# Nanobody against a Bordetella lysozyme inhibitor domain: what each mutation did at the interface

The target is a C-type lysozyme inhibitor domain-containing protein from Bordetella, and the binder is a nanobody. Everything said here about structure or binding comes from a structure prediction model; none of it was tested in the lab.

Target sequence: MFVAAQAPEAPVYLECIVDRPNRKYPFKVTIDEQHQFVTFEDSGSNFVYRLPATFSASTVSFIYERYGSGPAYQISRVDLSVKETFAAVGQTSPGKCSMQKVEKRAF

Starting nanobody sequence: QVQLVESGGGLVRTGGSLRLSCAASGSSFRLEYAKWYRQAPGLQREWIATIADPEHIKYASSVEGRFTGSRENEETVYLYLNNLEPEDTAVYYCEVTLWYTDESYWGQGTQVTVSS

The predicted pose of the binder on its target:
Amino acid sequence: MFVAAQAPEAPVYLECIVDRPNRKYPFKVTIDEQHQFVTFEDSGSNFVYRLPATFSASTVSFIYERYGSGPAYQISRVDLSVKETFAAVGQTSPGKCSMQKVEKRAF
Amino acid sequence: QVQLVESGGGLVRTGGSLRLSCAASGSSFRLEYAKWYRQAPGLQREWIATIADPEHIKYASSVEGRFTGSRENEETVYLYLNNLEPEDTAVYYCEVTLWYTDESYWGQGTQVTVSS
């Protein structure tokens, strides 16, 4: 009998770049599967948002929007690809994320 | 096409208040966030505030506690300037960032003059 895999105990830190039609859009996201949210940092404003996230075996999904506008994200847990969707205008942009090393301290 | 309109500047006495507004207009645009800057003659442009929504507003230390940003909709951002002093005299600029077009726009600026 196999025991199901447990959710990671520590957050996963990612840096992502999305290829929008007019420019590359970088953002940082911290994935907290234990608590079922992500922490999204927008590079333009530098604001940080705590967003509820949906986890499947292969993806993490969340929505970053205000006043009815803004993108939805789907990040692959397998290869760290990301898809950004602005549903209101039918715009979808691909991207990639990479794992970020957390700086270790002696104390 | 997108048109950026800044308003609310003027001449005010020390201790007075002004409300600046920044609005982008045009078909199919949506405001993501705005930044406020100011520039006094002969000085570098200074960032003073960033406003995305009521829970996400940042201020430069030089204006924190005296200036208040607000936003209530997709189209307009305000900056309330309180307890104004002559050193606040500058041209105030708004830089807006829009969803969908993924572009930023600057206004021509609005003059604020604080007299003693």

Residues are numbered sequentially along each chain, not by an antibody scheme.

In the starting design, all three CDRs met the target. In CDR1, Y33 hydrogen-bonded to the backbone of the target's G44, while E32 sat near the target's D42, another negative charge. In CDR2, T50, A52, H56 and K58 gathered around the target's F47, and D53 formed a salt bridge with its R66. In CDR3, W99 lay among the target's Y64, S69, G70, P71 and F86, Y100 touched F86, A88 and V89, and D102 paired with R20 and R23.

Each design below was compared with the parent sequence, meaning the best design so far. Mutations were carried forward only if predicted binding improved.

## 1. E to K at position 32, P to E at position 54

Scoring E to K at position 32 together with P to E at position 54 suggested much better binding to the target. E32 in CDR1 had faced the target's D42, like charge against like. K32 made a salt bridge with D42 and also lay against the target's Y64. Position 54, in CDR2, had only marginal contact with the target's Y67 before and after. The charge reversal is a plausible reason for the gain, but the two mutations were not separated here. Both entered the parent sequence.

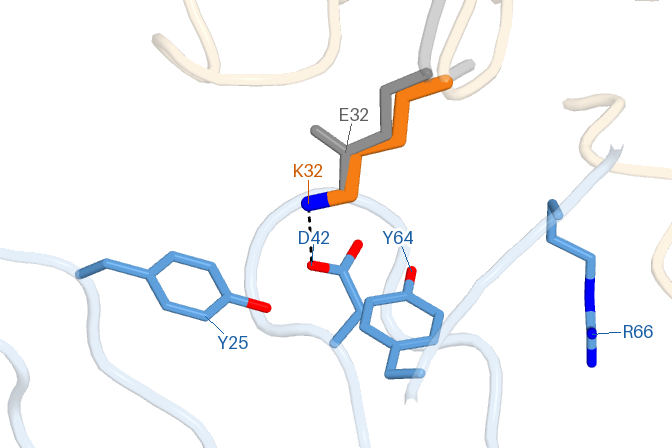
Close-up of E to K at position 32, old side chain gray and new one orange, with the target's Y25, D42, Y64 and R66 in blue. Throughout, dashed lines are the polar contacts of just the one model drawn; only those that persist from model to model count as bonds in the text.

## 2. L to I at position 98

L to I at position 98 left the binder's predicted hold on the target tighter than the parent sequence's. Neither side chain, in CDR3, had a steady target contact, so any benefit was probably indirect. Nearby, W99 regained contact with the target's F86, and the backbone of T101 regained a hydrogen bond to N22. Why isoleucine would favor this is not clear from the contacts. I98 joined the parent sequence.

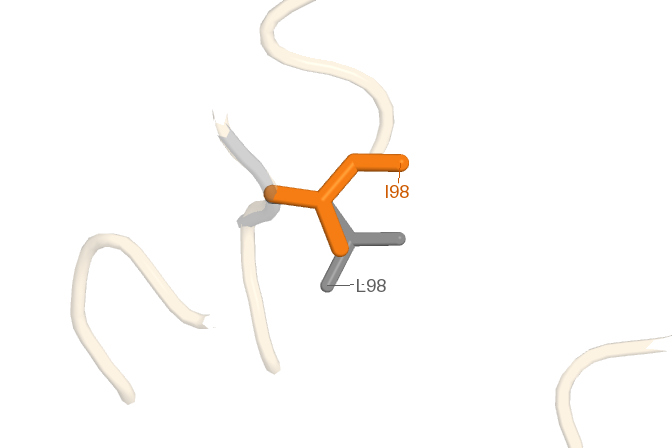
Close-up of L to I at position 98, where no target residue is close enough to be drawn.

## 3. K to T at position 32

Our model suggested that K to T at position 32 severely hinders recognition of the target. K32 had held the salt bridge with the target's D42 and touched Y64, despite sitting near the positive R20. With T32, the model could not place the binder confidently, so no new contacts can be read. Threonine is shorter and uncharged, so losing the pairing with D42 is the likely problem. This mutation was tested alone, which shows that K32 itself mattered in this parent sequence.

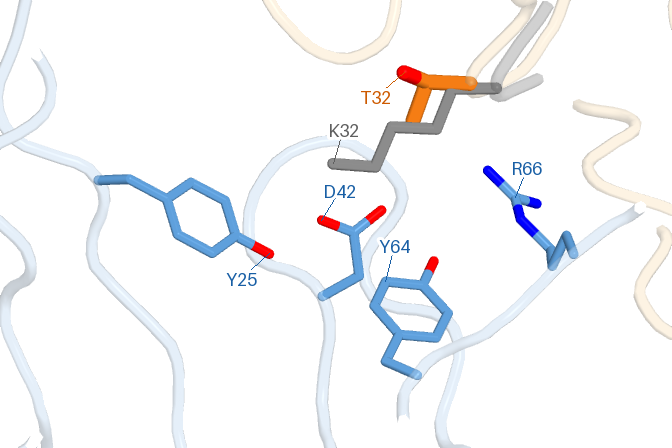
Close-up of K to T at position 32, with the target's Y25, D42, Y64 and R66.

## 4. I to V at position 51, D to F at position 53

Scoring I to V at position 51 with D to F at position 53 suggested much poorer binding to the target. Position 51 had no steady target contact with either residue. D53, in CDR2, had formed a salt bridge with the target's R66 and touched Y67; F53 lay against Y49 and R66 instead. An aromatic ring can sit against arginine, but it cannot replace a negative charge. K58 also lost its hydrogen bond to the backbone of S45. The mutations came as a pair, so the blame stays shared.

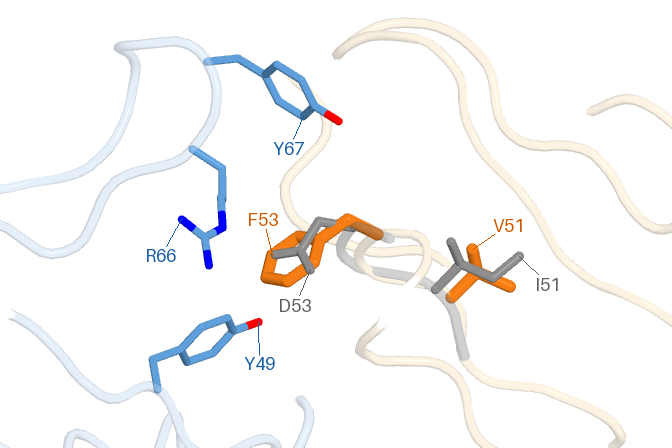
Close-up of D to F at position 53 and I to V at position 51, with the target's Y49, R66 and Y67.

## 5. K to L at position 58, W to N at position 99

K to L at position 58 plus W to N at position 99 left the binder's predicted hold on the target far looser than the parent sequence's. K58, in CDR2, had touched the target's F47 and hydrogen-bonded to the backbone of S45. W99, in CDR3, had covered Y64, S69, G70, P71 and F86. The model gave no trustworthy placement for the double mutant. Leucine cannot make K58's hydrogen bond and asparagine lacks tryptophan's large ring, but this design could not say which loss mattered more.

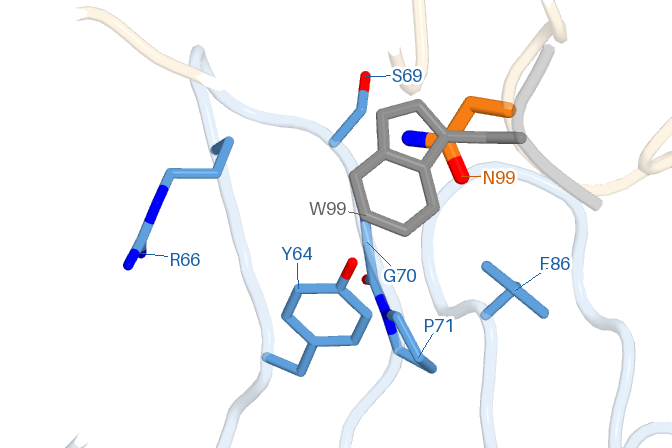
Close-up of W to N at position 99, laid onto the earlier design's pose, with the target's Y64, R66, S69, G70, P71 and F86.

## 6. R to Q at position 30, D to Y at position 53

Our model suggested that R to Q at position 30 and D to Y at position 53 together strongly hinder recognition of the target. Q30, in CDR1, kept the contact R30 had with the target's S69. Y53 still touched R66 and Y67, but the salt bridge to R66 was gone. Elsewhere, K32 lost its contact with Y64 and W99 its contact with S69. The missing negative charge at position 53 is a reasonable suspect, though the pairing prevents a firm verdict.

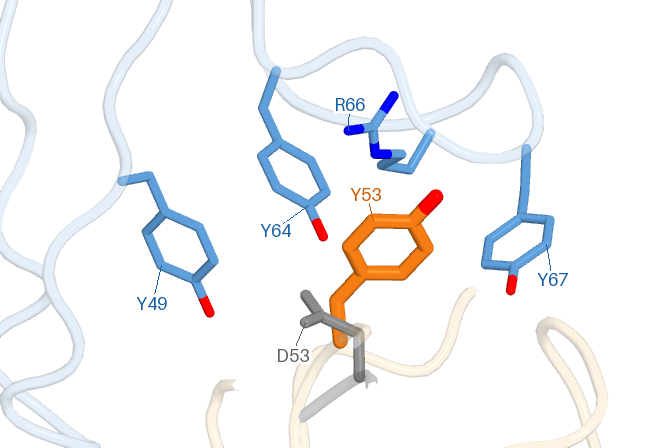
Close-up of D to Y at position 53, with the target's Y49, Y64, R66 and Y67.

## 7. Y to L at position 100

Scoring Y to L at position 100 suggested essentially unchanged binding to the target. Y100, in CDR3, had rested on the target's F86 and V89. L100 kept both contacts, added Q91, and its backbone hydrogen-bonded to R20. Leucine is hydrophobic too, which probably let it serve in the same place. With no predicted gain, Y100 stayed in the parent sequence.

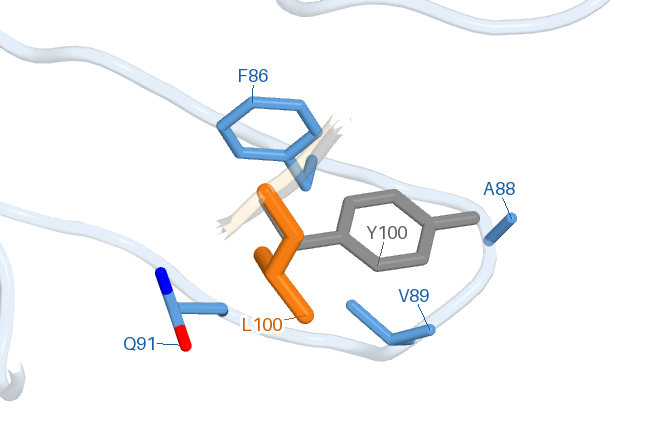
Close-up of Y to L at position 100, with the target's F86, A88, V89 and Q91.

## 8. W to F at position 99

W to F at position 99 left the binder's predicted hold on the target looser than the parent sequence's. F99 still met the target's Y64, S69, G70 and P71, and picked up R66, but lost F86. The neighboring T101 also lost its contacts with N22. Phenylalanine keeps the aromatic character with a smaller ring system, so it probably filled this site less completely.

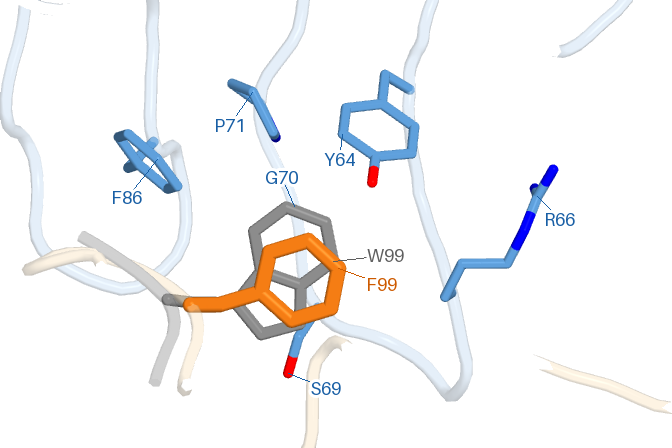
Close-up of W to F at position 99, with the target's Y64, R66, S69, G70, P71 and F86.

## 9. W to N at position 99

Our model suggested that W to N at position 99, now on its own, greatly hinders recognition of the target. N99 hydrogen-bonded to the target's S69 and touched F86, but the contacts with Y64, G70 and P71 disappeared. One polar contact probably could not make up for the lost aromatic surface. This also showed that the W99 mutation was damaging without any change at K58.

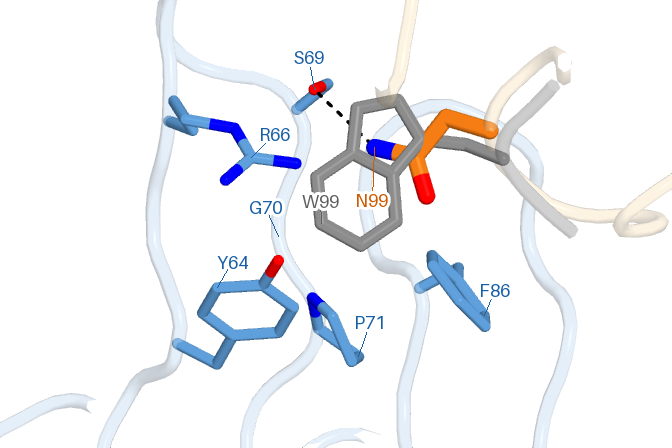
Close-up of W to N at position 99, with the target's Y64, R66, S69, G70, P71 and F86.

## 10. D to Q at position 102

Scoring D to Q at position 102 suggested much poorer binding to the target. D102, in CDR3, had formed a salt bridge with the target's R20 and touched R23 and Y25, although the negative D42 was also close. Q102 touched only R20. Glutamine is polar but uncharged, so the likely cost was the lost charge pairing beside two arginines. T101 lost its contacts with N22 as well.

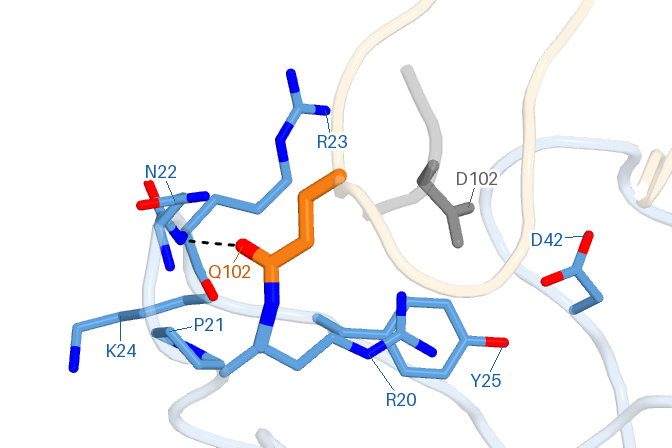
Close-up of D to Q at position 102, with the target's R20, P21, N22, R23, K24, Y25 and D42.

## 11. H to M at position 56

H to M at position 56 left the binder's predicted hold on the target looser than the parent sequence's. H56, in CDR2, had touched the target's F47 and Y49 and hydrogen-bonded to the backbone of V48. M56 kept the first two contacts but not the hydrogen bond, which methionine's side chain is poorly suited to make. That loss is the simplest explanation.

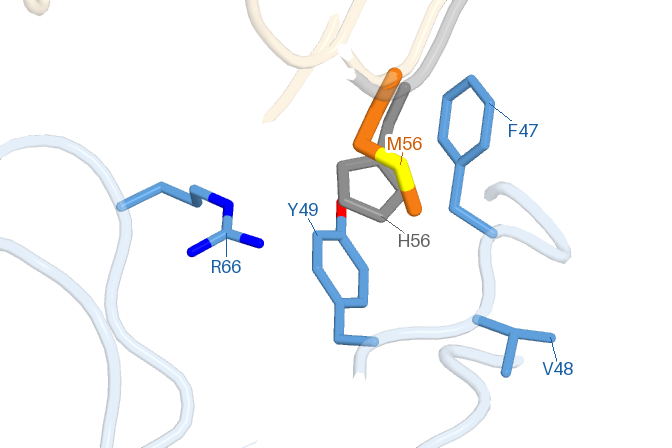
Close-up of H to M at position 56, with the target's F47, V48, Y49 and R66.

## 12. A to E at position 52

Our model suggested that A to E at position 52 hinders recognition of the target. A52, in CDR2, had simply rested on the target's F47. E52 gained a hydrogen bond to Y49 and a salt bridge with R66, which looks attractive in isolation. Yet Y33, H56 and K58 lost their hydrogen bonds to the backbone of G44, V48 and S45. The larger, charged side chain may have disturbed its neighbors.

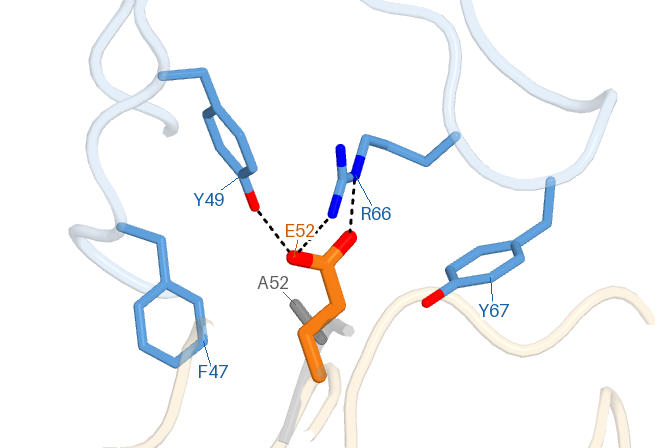
Close-up of A to E at position 52, with the target's F47, Y49, R66 and Y67.

## 13. I to W at position 57

Scoring I to W at position 57 suggested poorer binding to the target. Both residues, in CDR2, only grazed the target's F47, so the added ring gained nothing visible there. W99 lost contact with F86, and the backbone of R71 lost a hydrogen bond to Y67. Tryptophan's bulk may have shifted the binder slightly, but the local contacts do not settle it.

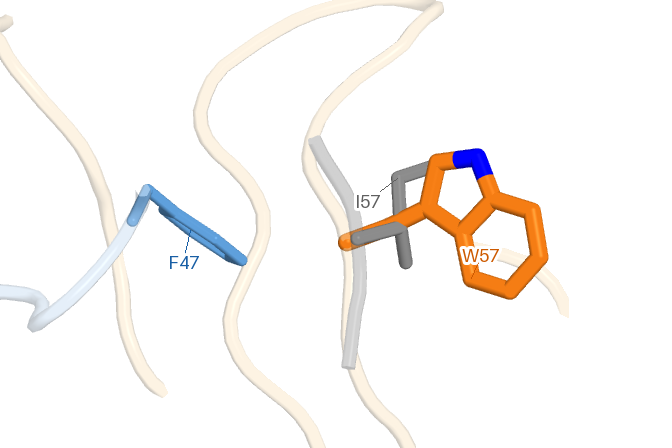
Close-up of I to W at position 57, with the target's F47.

## 14. I to V at position 57, D to E at position 102

I to V at position 57 with D to E at position 102 left the binder's predicted hold on the target about as it was in the parent sequence. V57 remained at the edge of the target's F47. E102 kept the salt bridge with R20 and the contact with R23, losing only Y25. Retaining the negative charge probably explains why this pair was tolerated. Neither mutation was carried forward.

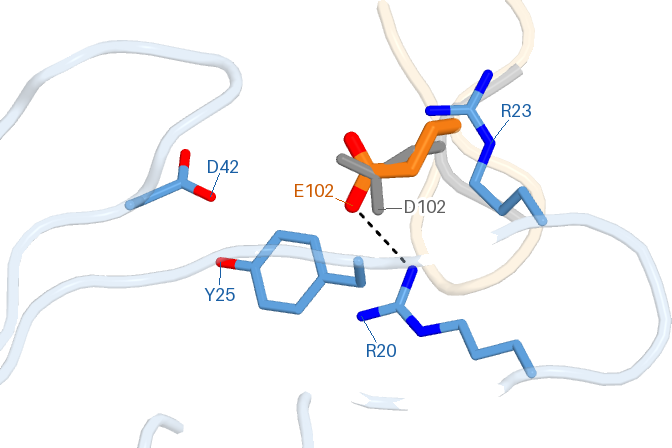
Close-up of D to E at position 102, with the target's R20, R23, Y25 and D42.

## 15. H to V at position 56

Our model suggested that H to V at position 56 greatly hinders recognition of the target. V56 still touched the target's F47 and Y49 but, like methionine, lost the hydrogen bond to the backbone of V48. Valine has no polar group in its side chain to make it. T101 also lost its contacts with N22.

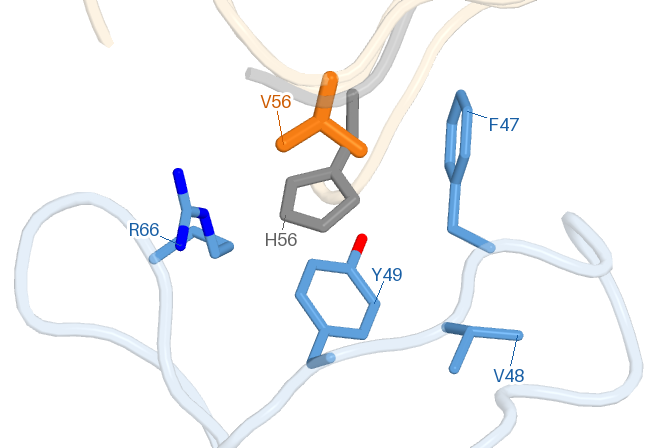
Close-up of H to V at position 56, with the target's F47, V48, Y49 and R66.

## 16. K to L at position 32, D to N at position 102

Scoring K to L at position 32 with D to N at position 102 suggested much poorer binding to the target. The parent sequence paired K32 with the target's D42 and D102 with its R20. Both replacements are uncharged, so neither salt bridge could form, and the model offered no reliable placement. The shares of the two mutations cannot be separated.

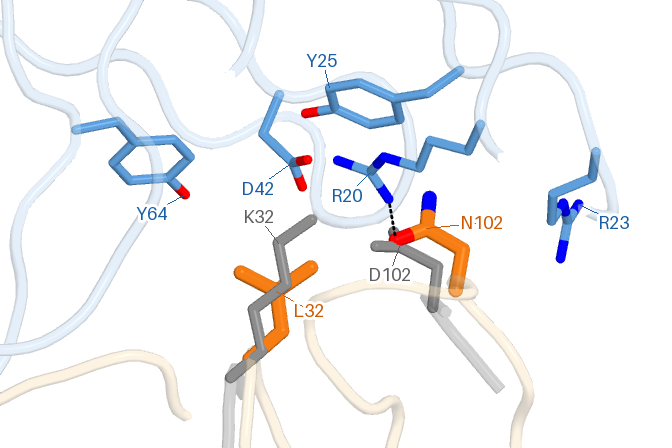
Close-up of D to N at position 102 and K to L at position 32, with the target's R20, R23, Y25, D42 and Y64.

## 17. T to P at position 50

T to P at position 50 left the binder's predicted hold on the target far looser than the parent sequence's. T50, in CDR2, had touched the target's F47. With P50, the binder could not be placed with confidence. Proline restricts the backbone, which may have disturbed CDR2, but there are no dependable contacts to confirm it.

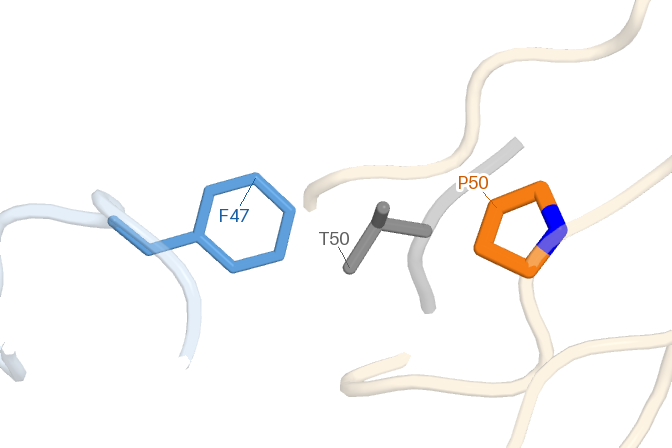
Close-up of T to P at position 50, with the target's F47.

## 18. Y to F at position 33, D to G at position 53

Our model suggested that Y to F at position 33 and D to G at position 53 together strongly hinder recognition of the target. F33, in CDR1, still touched the target's G44 and S45 but lacked the hydroxyl that tyrosine needs for its hydrogen bond to the backbone of G44. G53 has no side chain to pair with R66. Both losses fit the result, and their shares remain unknown.

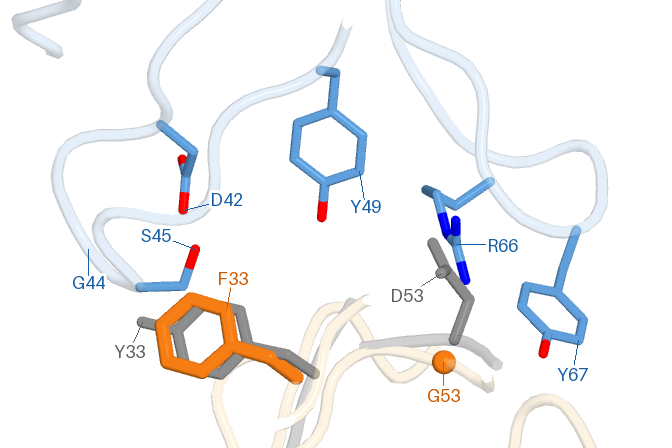
Close-up of Y to F at position 33 and D to G at position 53, with the target's D42, G44, S45, Y49, R66 and Y67.

## The final design

The best design overall was the parent sequence from the second trial, carrying K32, E54 and I98. Its binding was predicted to be much better than the starting design's.

Final nanobody sequence: QVQLVESGGGLVRTGGSLRLSCAASGSSFRLKYAKWYRQAPGLQREWIATIADEEHIKYASSVEGRFTGSRENEETVYLYLNNLEPEDTAVYYCEVTIWYTDESYWGQGTQVTVSS

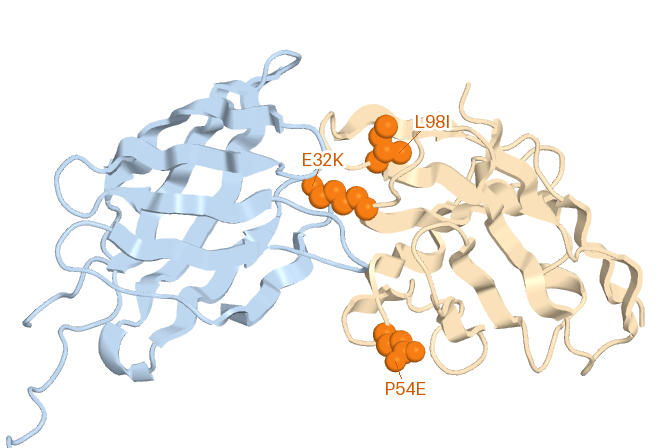
The whole final complex, target pale blue and binder pale orange, with the side chains that differ from the start as orange spheres.

## What this target wants from a binder

The predictions favor matching charges at the edges of the site. Position 32 wants a positive side chain for the target's D42. Position 102 wants a negative one for R20: glutamate was tolerated alongside a change at position 57, while glutamine was not. Position 53 probably wants aspartate for R66, though every replacement there came with a second mutation.

Between these, the predictions favor a large aromatic at position 99, with tryptophan ahead of phenylalanine and asparagine far behind. Position 100 accepted either tyrosine or leucine. Position 56 favors histidine, which combines contact with F47 and Y49 with a hydrogen bond to the backbone of V48. Position 52 is best kept small, and position 50 free of proline. Y33 and K58 also appear useful for their hydrogen bonds to the target's backbone, but neither was tested alone.

The main things to avoid are uncharged replacements at the salt bridges and added bulk in CDR2. A new contact is not enough if its neighbors lose theirs, as glutamate at position 52 showed.